# Redesigning a nanobody against a bacterial hemoglobin

Our target was hemoglobin from Betaproteobacteria.

Target sequence: MSSNAIFFGWNRSLPGRERLSAEHFQEFVQYLAALQLRGSIDGFEPVFLEPHGGDLNGFILIRGEQAKLDALQASDDWVTHMTRAMLHLDGSGVARALTGDLVHGRMALWTGLIPSS

Starting nanobody, numbered sequentially along the chain: QVQLVESGGGLVQPGGSLRLSCAASGFTISKNIMSWVRQAPGEGFEWVSSITPYDTVDDGDSAKGRFTTSRDDAKNTLYLQMSNLQPEDTGVYYCATNDSGSWSGDGFSWGQGTQVTVSS

Predicted starting complex, target first:
């Protein structure tokens, strides 16, 4: 099954590491912008969620071609950034995602697999 | 005010060399990823190279083996040393950075570019 995005999400900074999170977030956004400039990704969108009492408070959706996103996730620079994030973020993680026309295809598959009662 | 000013372009014969400069003000280049891009007439932008705050240089296919990217932190200036230039290297060369205050992909700062023309 094809995917065309990476979801990178987190809850919040670990207590006492908020400054590290702010500094790293700026560096990470600059890293993603450089990847977009070189064509390794198609774009990215940071999203902060307003306070709601839950465990997801921010994420970045990173869009691109599947082969390029797979190569990105295997790269030393990406692994370094993810490892740095784990040192200051609570509840951080990465998931493969699909958007746009791929959602239509996945819904067709999902609907076709619904068992008859 | 982030400003980037490219210079050093010109007319050169095939096989020649040029050194491009990008003088930066309003930010510290050693703390940012800096990139060279180029645009041939009637074409889109082509990424040439990038240098990180940790001195890692990544070269695009067109730059490998021929171009060297460096910076002088004391002068806040980025360089592109180009050698063995060919007609297909003709274009406007820009230095670029994503401003650290931009939280989206659209916050690039660019210079006005410097023209490189390779012709006999």
């Amino acid at each position: 099954m094809s995917s065309n995005a990476i979801f990178f999400g987190w809850n919040r900074s670990l207590p006492g590491r908020e400054r590290l999170s702010a500094e790293h977030f700026q560096e990470f956004v600059q890293y993603l912008a450089a990847l977009q400039l070189r064509g390794s990704i198609d774009g990215f969108e940071p999203v902060f969620l307003e306070p709601h009492g839950g465990d997801l408070n921010g994420f970045i959706l990173i869009r691109g071609e599947q082969a390029k996103l797979d190569a990105l996730q295997a790269s030393d620079d990406w692994v370094t950034h993810m490892t740095r994030a784990m040192l200051h973020l609570d509840g951080s993680g990465v998931a493969r995602a699909l958007t746009g026309d791929l959602v239509h295809g996945r819904m067709a598959l999902w609907t076709g697999l619904i068992p008859s009662s | 005010q982030v400003q980037l000013v490219e210079s050093g372009g010109g007319l050169v014969q095939p096989g020649g060399s040029l050194r491009l400069s990008c003088a930066a003000s309003g930010f510290t280049i050693s703390k940012n990823i800096m990139s060279w891009v180029r645009q041939a007439p009637g074409e889109g932008f082509e990424w040439v190279s990038s240098i990180t705050p940790y001195d890692t240089v990544d070269d695009g296919d067109s730059a490998k083996g021929r171009f060297t990217t460096s910076r002088d932190d004391a002068k806040n200036t980025l360089y592109l040393q180009m050698s063995n230039l060919q007609p297909e290297d003709t274009g406007v060369y820009y230095c670029a950075t994503n401003d650290s205050g931009s939280w989206s992909g659209d916050g690039f700062s660019w210079g006005q570019g410097t023209q490189v023309t390779v012709s006999s």

Every structure and binding outcome here was predicted by computer, and none was measured.

## Gly105→Met and Phe108→Tyr

We began with two replacements in the binder's CDR3 loop. Gly105 only grazed the target's Gln36 and Phe44, while Phe108 rested on its Ala33 and Leu37. Given Gly105→Met and Phe108→Tyr, the binder was predicted to bind better, and this design became the running best.

Met105 lay against Gln36 and Leu37, and Tyr108 added hydrogen bonds to the backbone of Ala33 and Ala34. Elsewhere, the binder's Tyr54 gained a hydrogen bond to the target's Glu27, and the binder's Trp103 traded the target's Phe25 and Gln26 for Val29 and Phe44. Fuller coverage of the helix may have helped, though neither replacement could be credited alone.

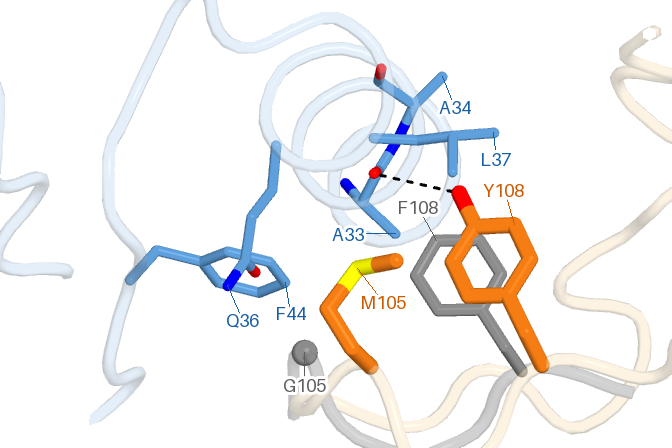
Gly105→Met and Phe108→Tyr by the target's Ala33, Ala34, Gln36, Leu37 and Phe44, with old side chains gray, new ones orange and target residues blue. These views use one predicted model apiece and draw its polar contacts as dashes; the text counts only contacts that most of the models share.

## Asn32→Arg

In CDR1, Asn32 touched the target's Gln30 and hydrogen-bonded to it. Predicted binding, given Asn32→Arg, dropped sharply. No reliable complex emerged, so we could only guess that a long, charged side chain fitted poorly there.

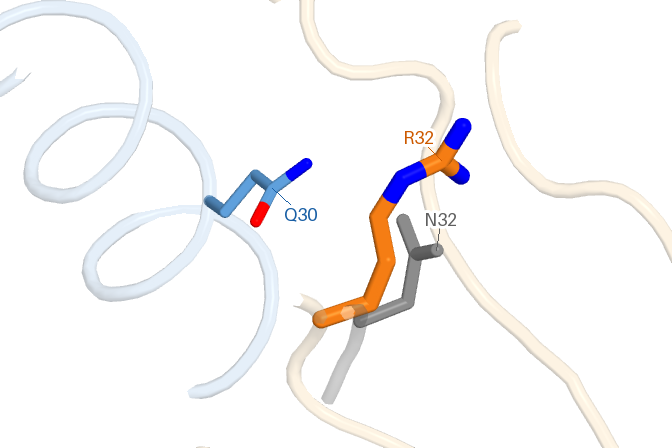
Asn32→Arg beside the target's Gln30.

## Asp58→Ser and Tyr108→Met

Asp58, in CDR2, formed a salt bridge with the target's Arg38, although it also sat near the like-charged Asp77. Tyr108 held the target's Ala33, Ala34 and Leu37. The predicted effect of Asp58→Ser with Tyr108→Met was much weaker binding. The binder could not be placed with confidence. It had given up both a charge pair and an aromatic ring, and either might have mattered.

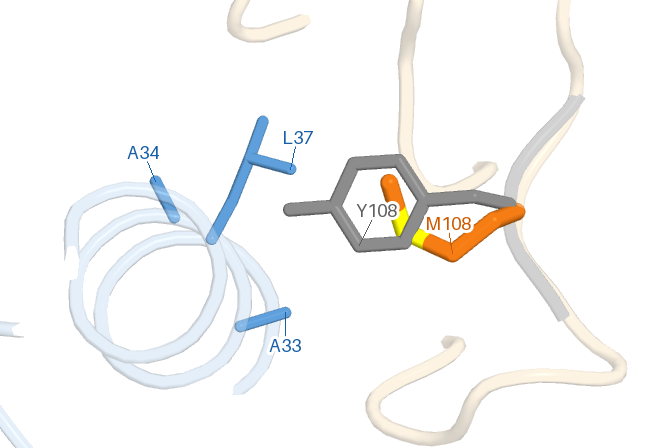
Tyr108→Met laid onto the earlier pose, near the target's Ala33, Ala34 and Leu37.

## Trp103→Lys

Here we examined Trp103→Lys, at a CDR3 residue that lay on the target's Val29, Phe44 and Pro46. Modelled binding was greatly diminished, with no dependable pose. Those residues form a nonpolar patch between helix and strand, which presumably offered nothing to compensate for burying lysine's charge.

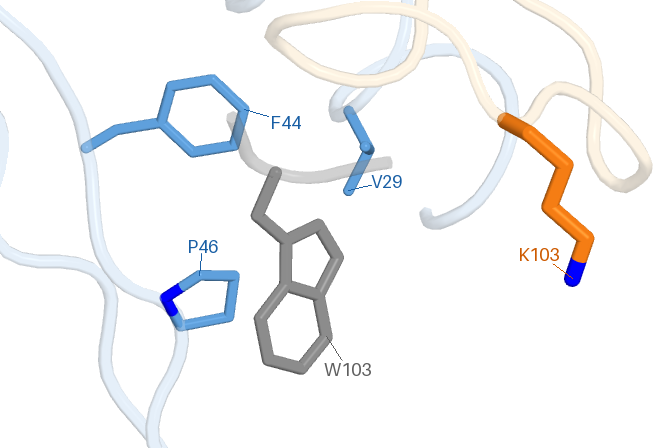
Trp103→Lys laid onto the earlier pose, by the target's Val29, Phe44 and Pro46.

## Trp103→Phe

We stayed with the same tryptophan on the same patch. With Trp103→Phe, the binder was expected to bind better, and this became the running best. Phe103 kept the target's Val29, Phe44 and Pro46 and also touched Phe25. A single, wholly nonpolar ring may have settled there more comfortably than tryptophan's bulkier double ring.

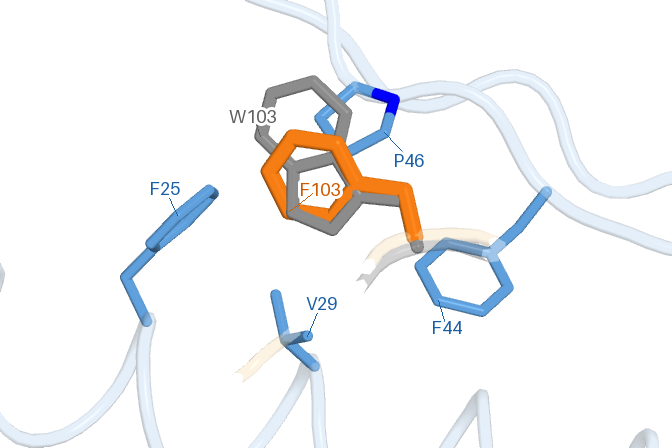
Trp103→Phe among the target's Phe25, Val29, Phe44 and Pro46.

## Ser100→Gln

Ser100, also in CDR3, had no lasting contact with the target. Computed binding, given Ser100→Gln, stayed about level. Glutamine found no steady partner either, probably because this position lay outside the interface. We kept serine.

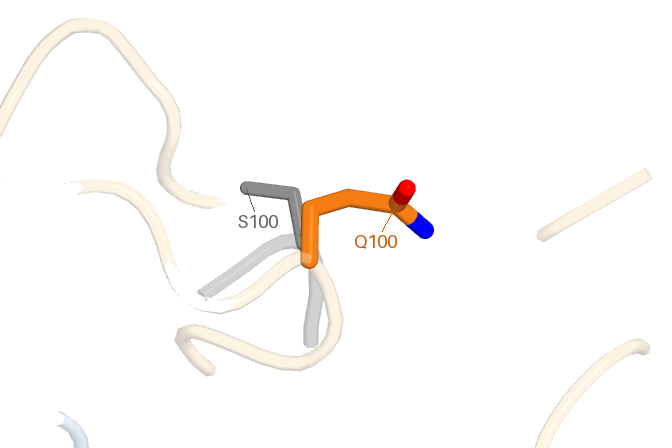
Ser100→Gln, with no target residue close enough to draw.

## Ile33→Val

The binder's Ile33, in CDR1, made a backbone hydrogen bond with the target's Gln30 and nestled against Gln30, Tyr31 and Ala34. The expected effect of Ile33→Val was far weaker binding. No trustworthy pose was found. Valine is only one carbon smaller, which suggested that the fit against this helix depended on isoleucine's full reach.

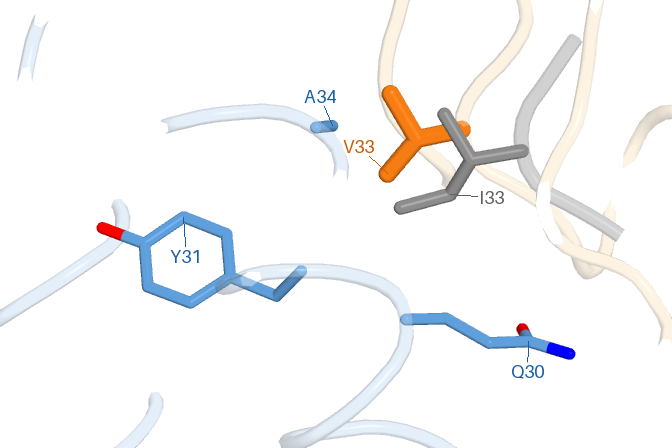
Ile33→Val by the target's Gln30, Tyr31 and Ala34.

## Tyr54→Phe and Tyr108→Glu

Next we examined Tyr54→Phe together with Tyr108→Glu. Tyr54, in CDR2, hydrogen-bonded to the target's Glu27, and Tyr108 sat on Ala33 and Leu37 while bonding to the helix backbone. Predicted binding was severely diminished, and the model settled on no convincing complex. Phenylalanine lacked the hydroxyl for Glu27, and glutamate brought charge to a nonpolar surface. We could not separate the two effects.

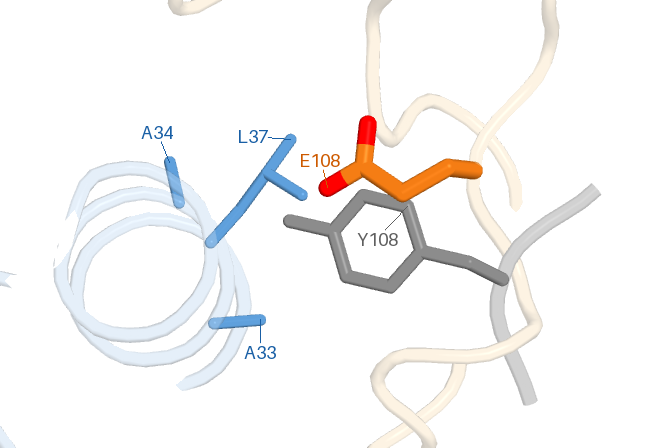
Tyr108→Glu near the target's Ala33, Ala34 and Leu37.

## Tyr54→Ser and Phe103→Trp

Tyr54 had its bond to the target's Glu27, and Phe103 covered Phe25, Val29, Phe44 and Pro46. Given Tyr54→Ser and Phe103→Trp, the binder was predicted to bind far worse.

Ser54 made no steady contact, while Trp103 touched the same residues as phenylalanine had. The binder's Asn98 gained a backbone hydrogen bond with the target's Gln30. Tryptophan had already fared worse than phenylalanine, though evidently not for want of contacts, and losing the link to Glu27 may have added to the cost.

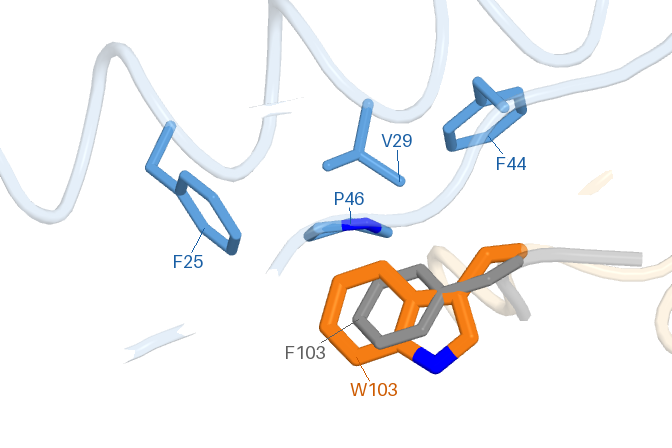
Phe103→Trp among the target's Phe25, Val29, Phe44 and Pro46.

## Asn98→Tyr

In the running best, Asn98 of CDR3 leaned on the target's Ala33. Modelled binding, given Asn98→Tyr, dropped. Yet Tyr98 touched Val29, Gln30 and Ala33, and made a backbone hydrogen bond with Gln30. These added contacts did not explain the decline, though the large ring may have crowded the loop.

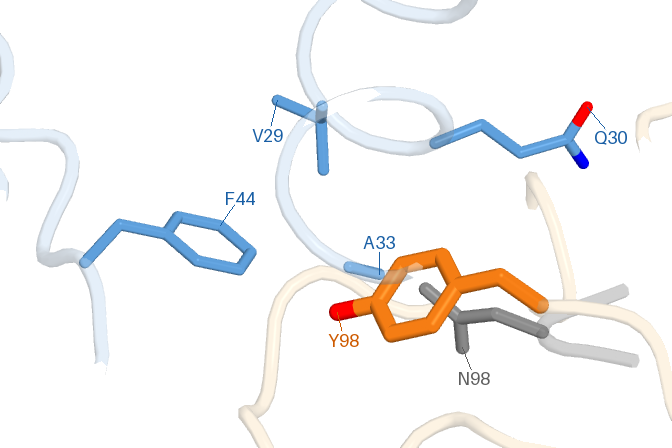
Asn98→Tyr near the target's Val29, Gln30, Ala33 and Phe44.

## Tyr108→Phe

Tyr108 both packed against the target's Ala33 and Leu37 and hydrogen-bonded to the backbone of Ala33 and Ala34. The computed effect of Tyr108→Phe was binding neither stronger nor weaker. Phe108 lost the hydrogen bonds but kept the packing, so the hydroxyl seemed to add little. That hinted that Met105 had mattered more in our first design. Tyrosine stayed in the running best.

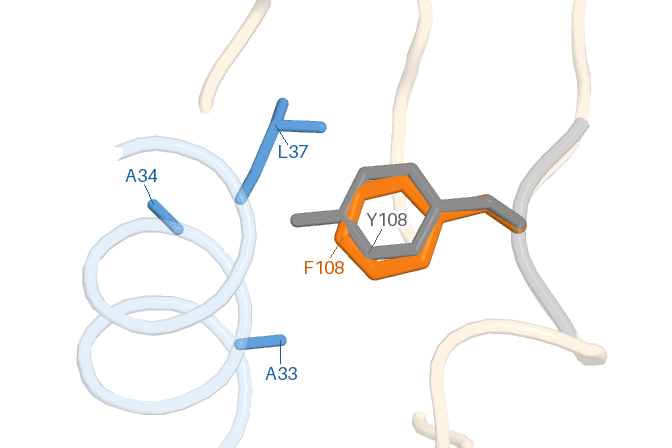
Tyr108→Phe against the target's Ala33, Ala34 and Leu37.

## Ile33→Val and Ser100→Gln

Here we examined Ile33→Val with Ser100→Gln, pairing a residue on the target's Gln30, Tyr31 and Ala34 with one that had no steady partner. Computed binding was greatly diminished.

Val33 kept its backbone bond and its packing on Gln30 and Ala34, but lost Tyr31. The binder's Tyr108 also lost its bond to Ala34, and Gln100 remained unengaged. The separate designs for these replacements pointed to valine as the cause.

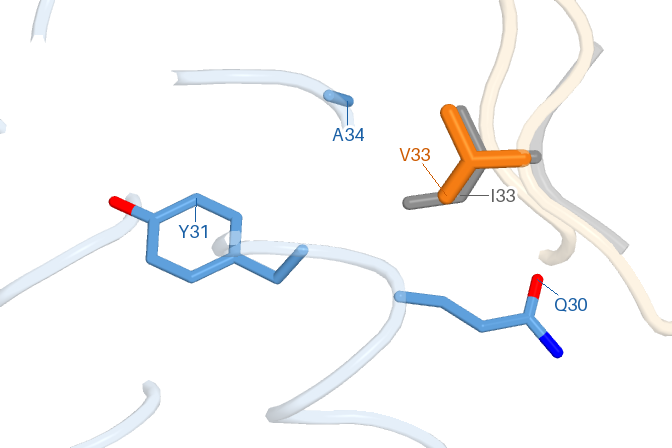
Ile33→Val by the target's Gln30, Tyr31 and Ala34.

## Asn98→Tyr and Tyr108→Phe

Asn98 and Tyr108 both touched the target's Ala33, with Tyr108 also reaching Ala34 and Leu37. With Asn98→Tyr and Tyr108→Phe, the binder was expected to bind far worse, a larger loss than with either alone.

Tyr98 made a backbone bond with Gln30 and lay on Val29, Ala33 and Phe44, while Phe108 kept only its packing. The binder's Phe103 lost Phe44 and Pro46, and its Met105 lost Gln36. Tyr98 may have displaced Phe103, perhaps more easily without the hydrogen bonds from position 108.

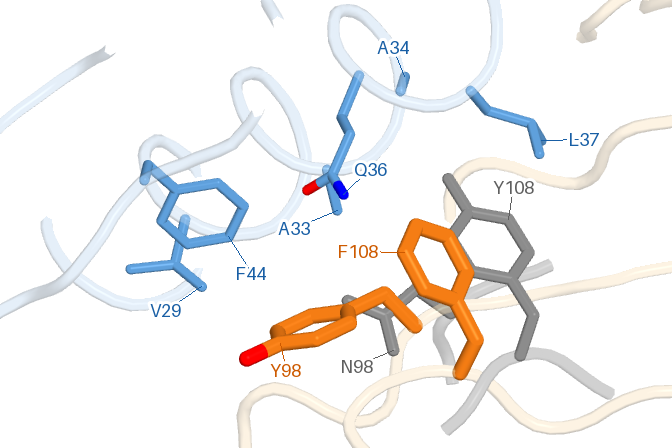
Asn98→Tyr and Tyr108→Phe by the target's Val29, Ala33, Ala34, Gln36, Leu37 and Phe44.

## Phe103→Val

Phe103 spanned the target's Phe25, Val29, Phe44 and Pro46. Predicted binding, given Phe103→Val, fell steeply. Val103 held Phe44 and Pro46 but lost the helix residues Phe25 and Val29, and the binder's Asn98 picked up a backbone bond with Gln30. Valine was nonpolar, but apparently too small to bridge helix and strand.

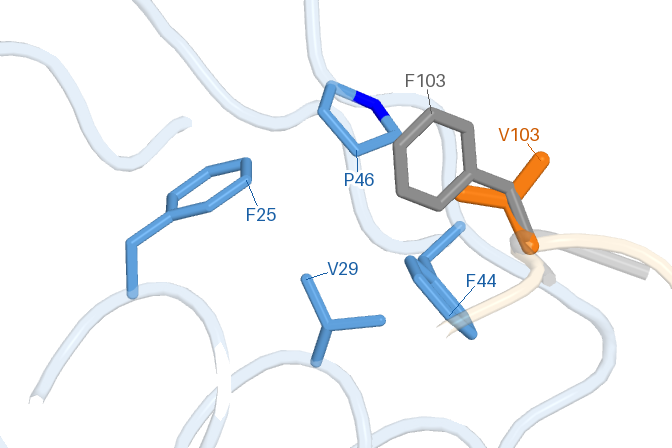
Phe103→Val among the target's Phe25, Val29, Phe44 and Pro46.

## Ser35→Gln and Asp58→Tyr

Ser35, in CDR1, just brushed the target's Leu37, and Asp58 paired with Arg38 near Asp77. The predicted effect of Ser35→Gln with Asp58→Tyr was much weaker binding, and no credible pose came out. The loss of the salt bridge was one possible cause, and crowding by either larger side chain was another.

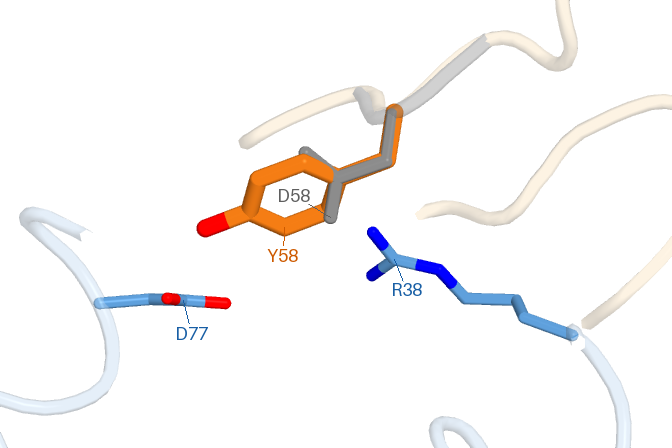
Asp58→Tyr laid onto the earlier pose, near the target's Arg38 and Asp77.

## Asn32→Leu

Here we examined Asn32→Leu, where asparagine touched and hydrogen-bonded to the target's Gln30. Modelled binding was enhanced, making this the running best. Leu32 still lay against Gln30 without that bond, while the binder's Asn98 gained a backbone bond with Gln30. Unlike arginine, leucine is uncharged and close to asparagine in size, and it may have suited the carbon stretch of the glutamine side chain.

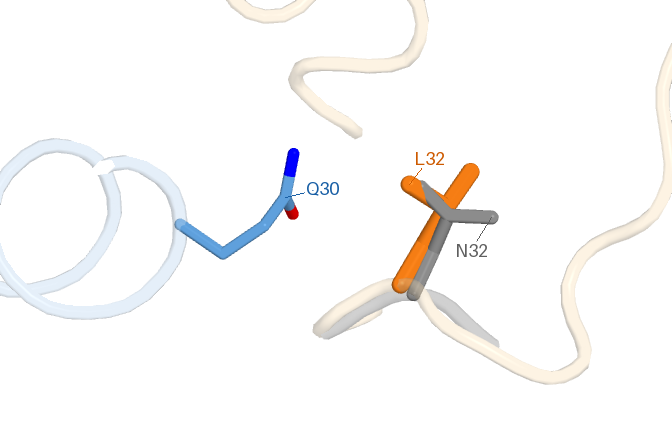
Asn32→Leu beside the target's Gln30.

## What this target wanted

That design was the overall best, carrying Asn32→Leu, Trp103→Phe, Gly105→Met and Phe108→Tyr. It had a confidently modelled interface and was predicted to bind far better than the starting nanobody.

Final sequence: QVQLVESGGGLVQPGGSLRLSCAASGFTISKLIMSWVRQAPGEGFEWVSSITPYDTVDDGDSAKGRFTTSRDDAKNTLYLQMSNLQPEDTGVYYCATNDSGSFSMDGYSWGQGTQVTVSS

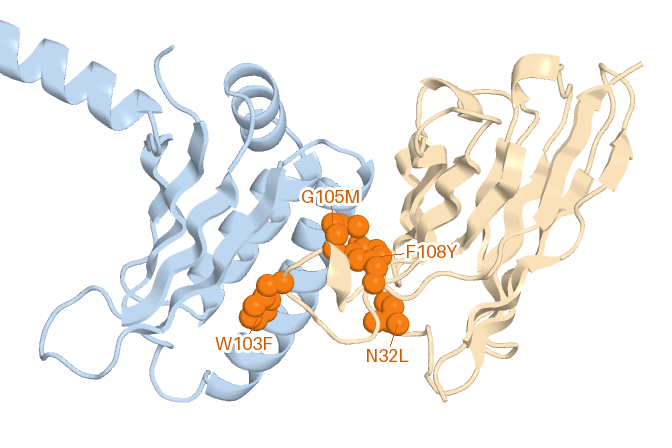
The final complex, with the target pale blue, the binder pale orange and side chains that differ from the start as orange spheres.

The predictions favored nonpolar side chains of the right size. At binder position 103, phenylalanine best suited the target's Phe25, Val29, Phe44 and Pro46. Around the target's Gln30, leucine did best at 32, and isoleucine beat valine at 33. The target's Leu37 was covered by Met105, an aromatic ring at 108 with or without a hydroxyl, and the untested framework residues Val37, Trp47 and Trp110.

The favored designs also kept Tyr54 for the target's Glu27 and Asp58 for its Arg38, although neither was ever replaced alone. Position 100 appeared to matter little.

The predictions argued against arginine at 32, lysine at 103, shrinking 33 or 103 to valine, and a bulky ring at 98, where extra contacts came with a poorer result.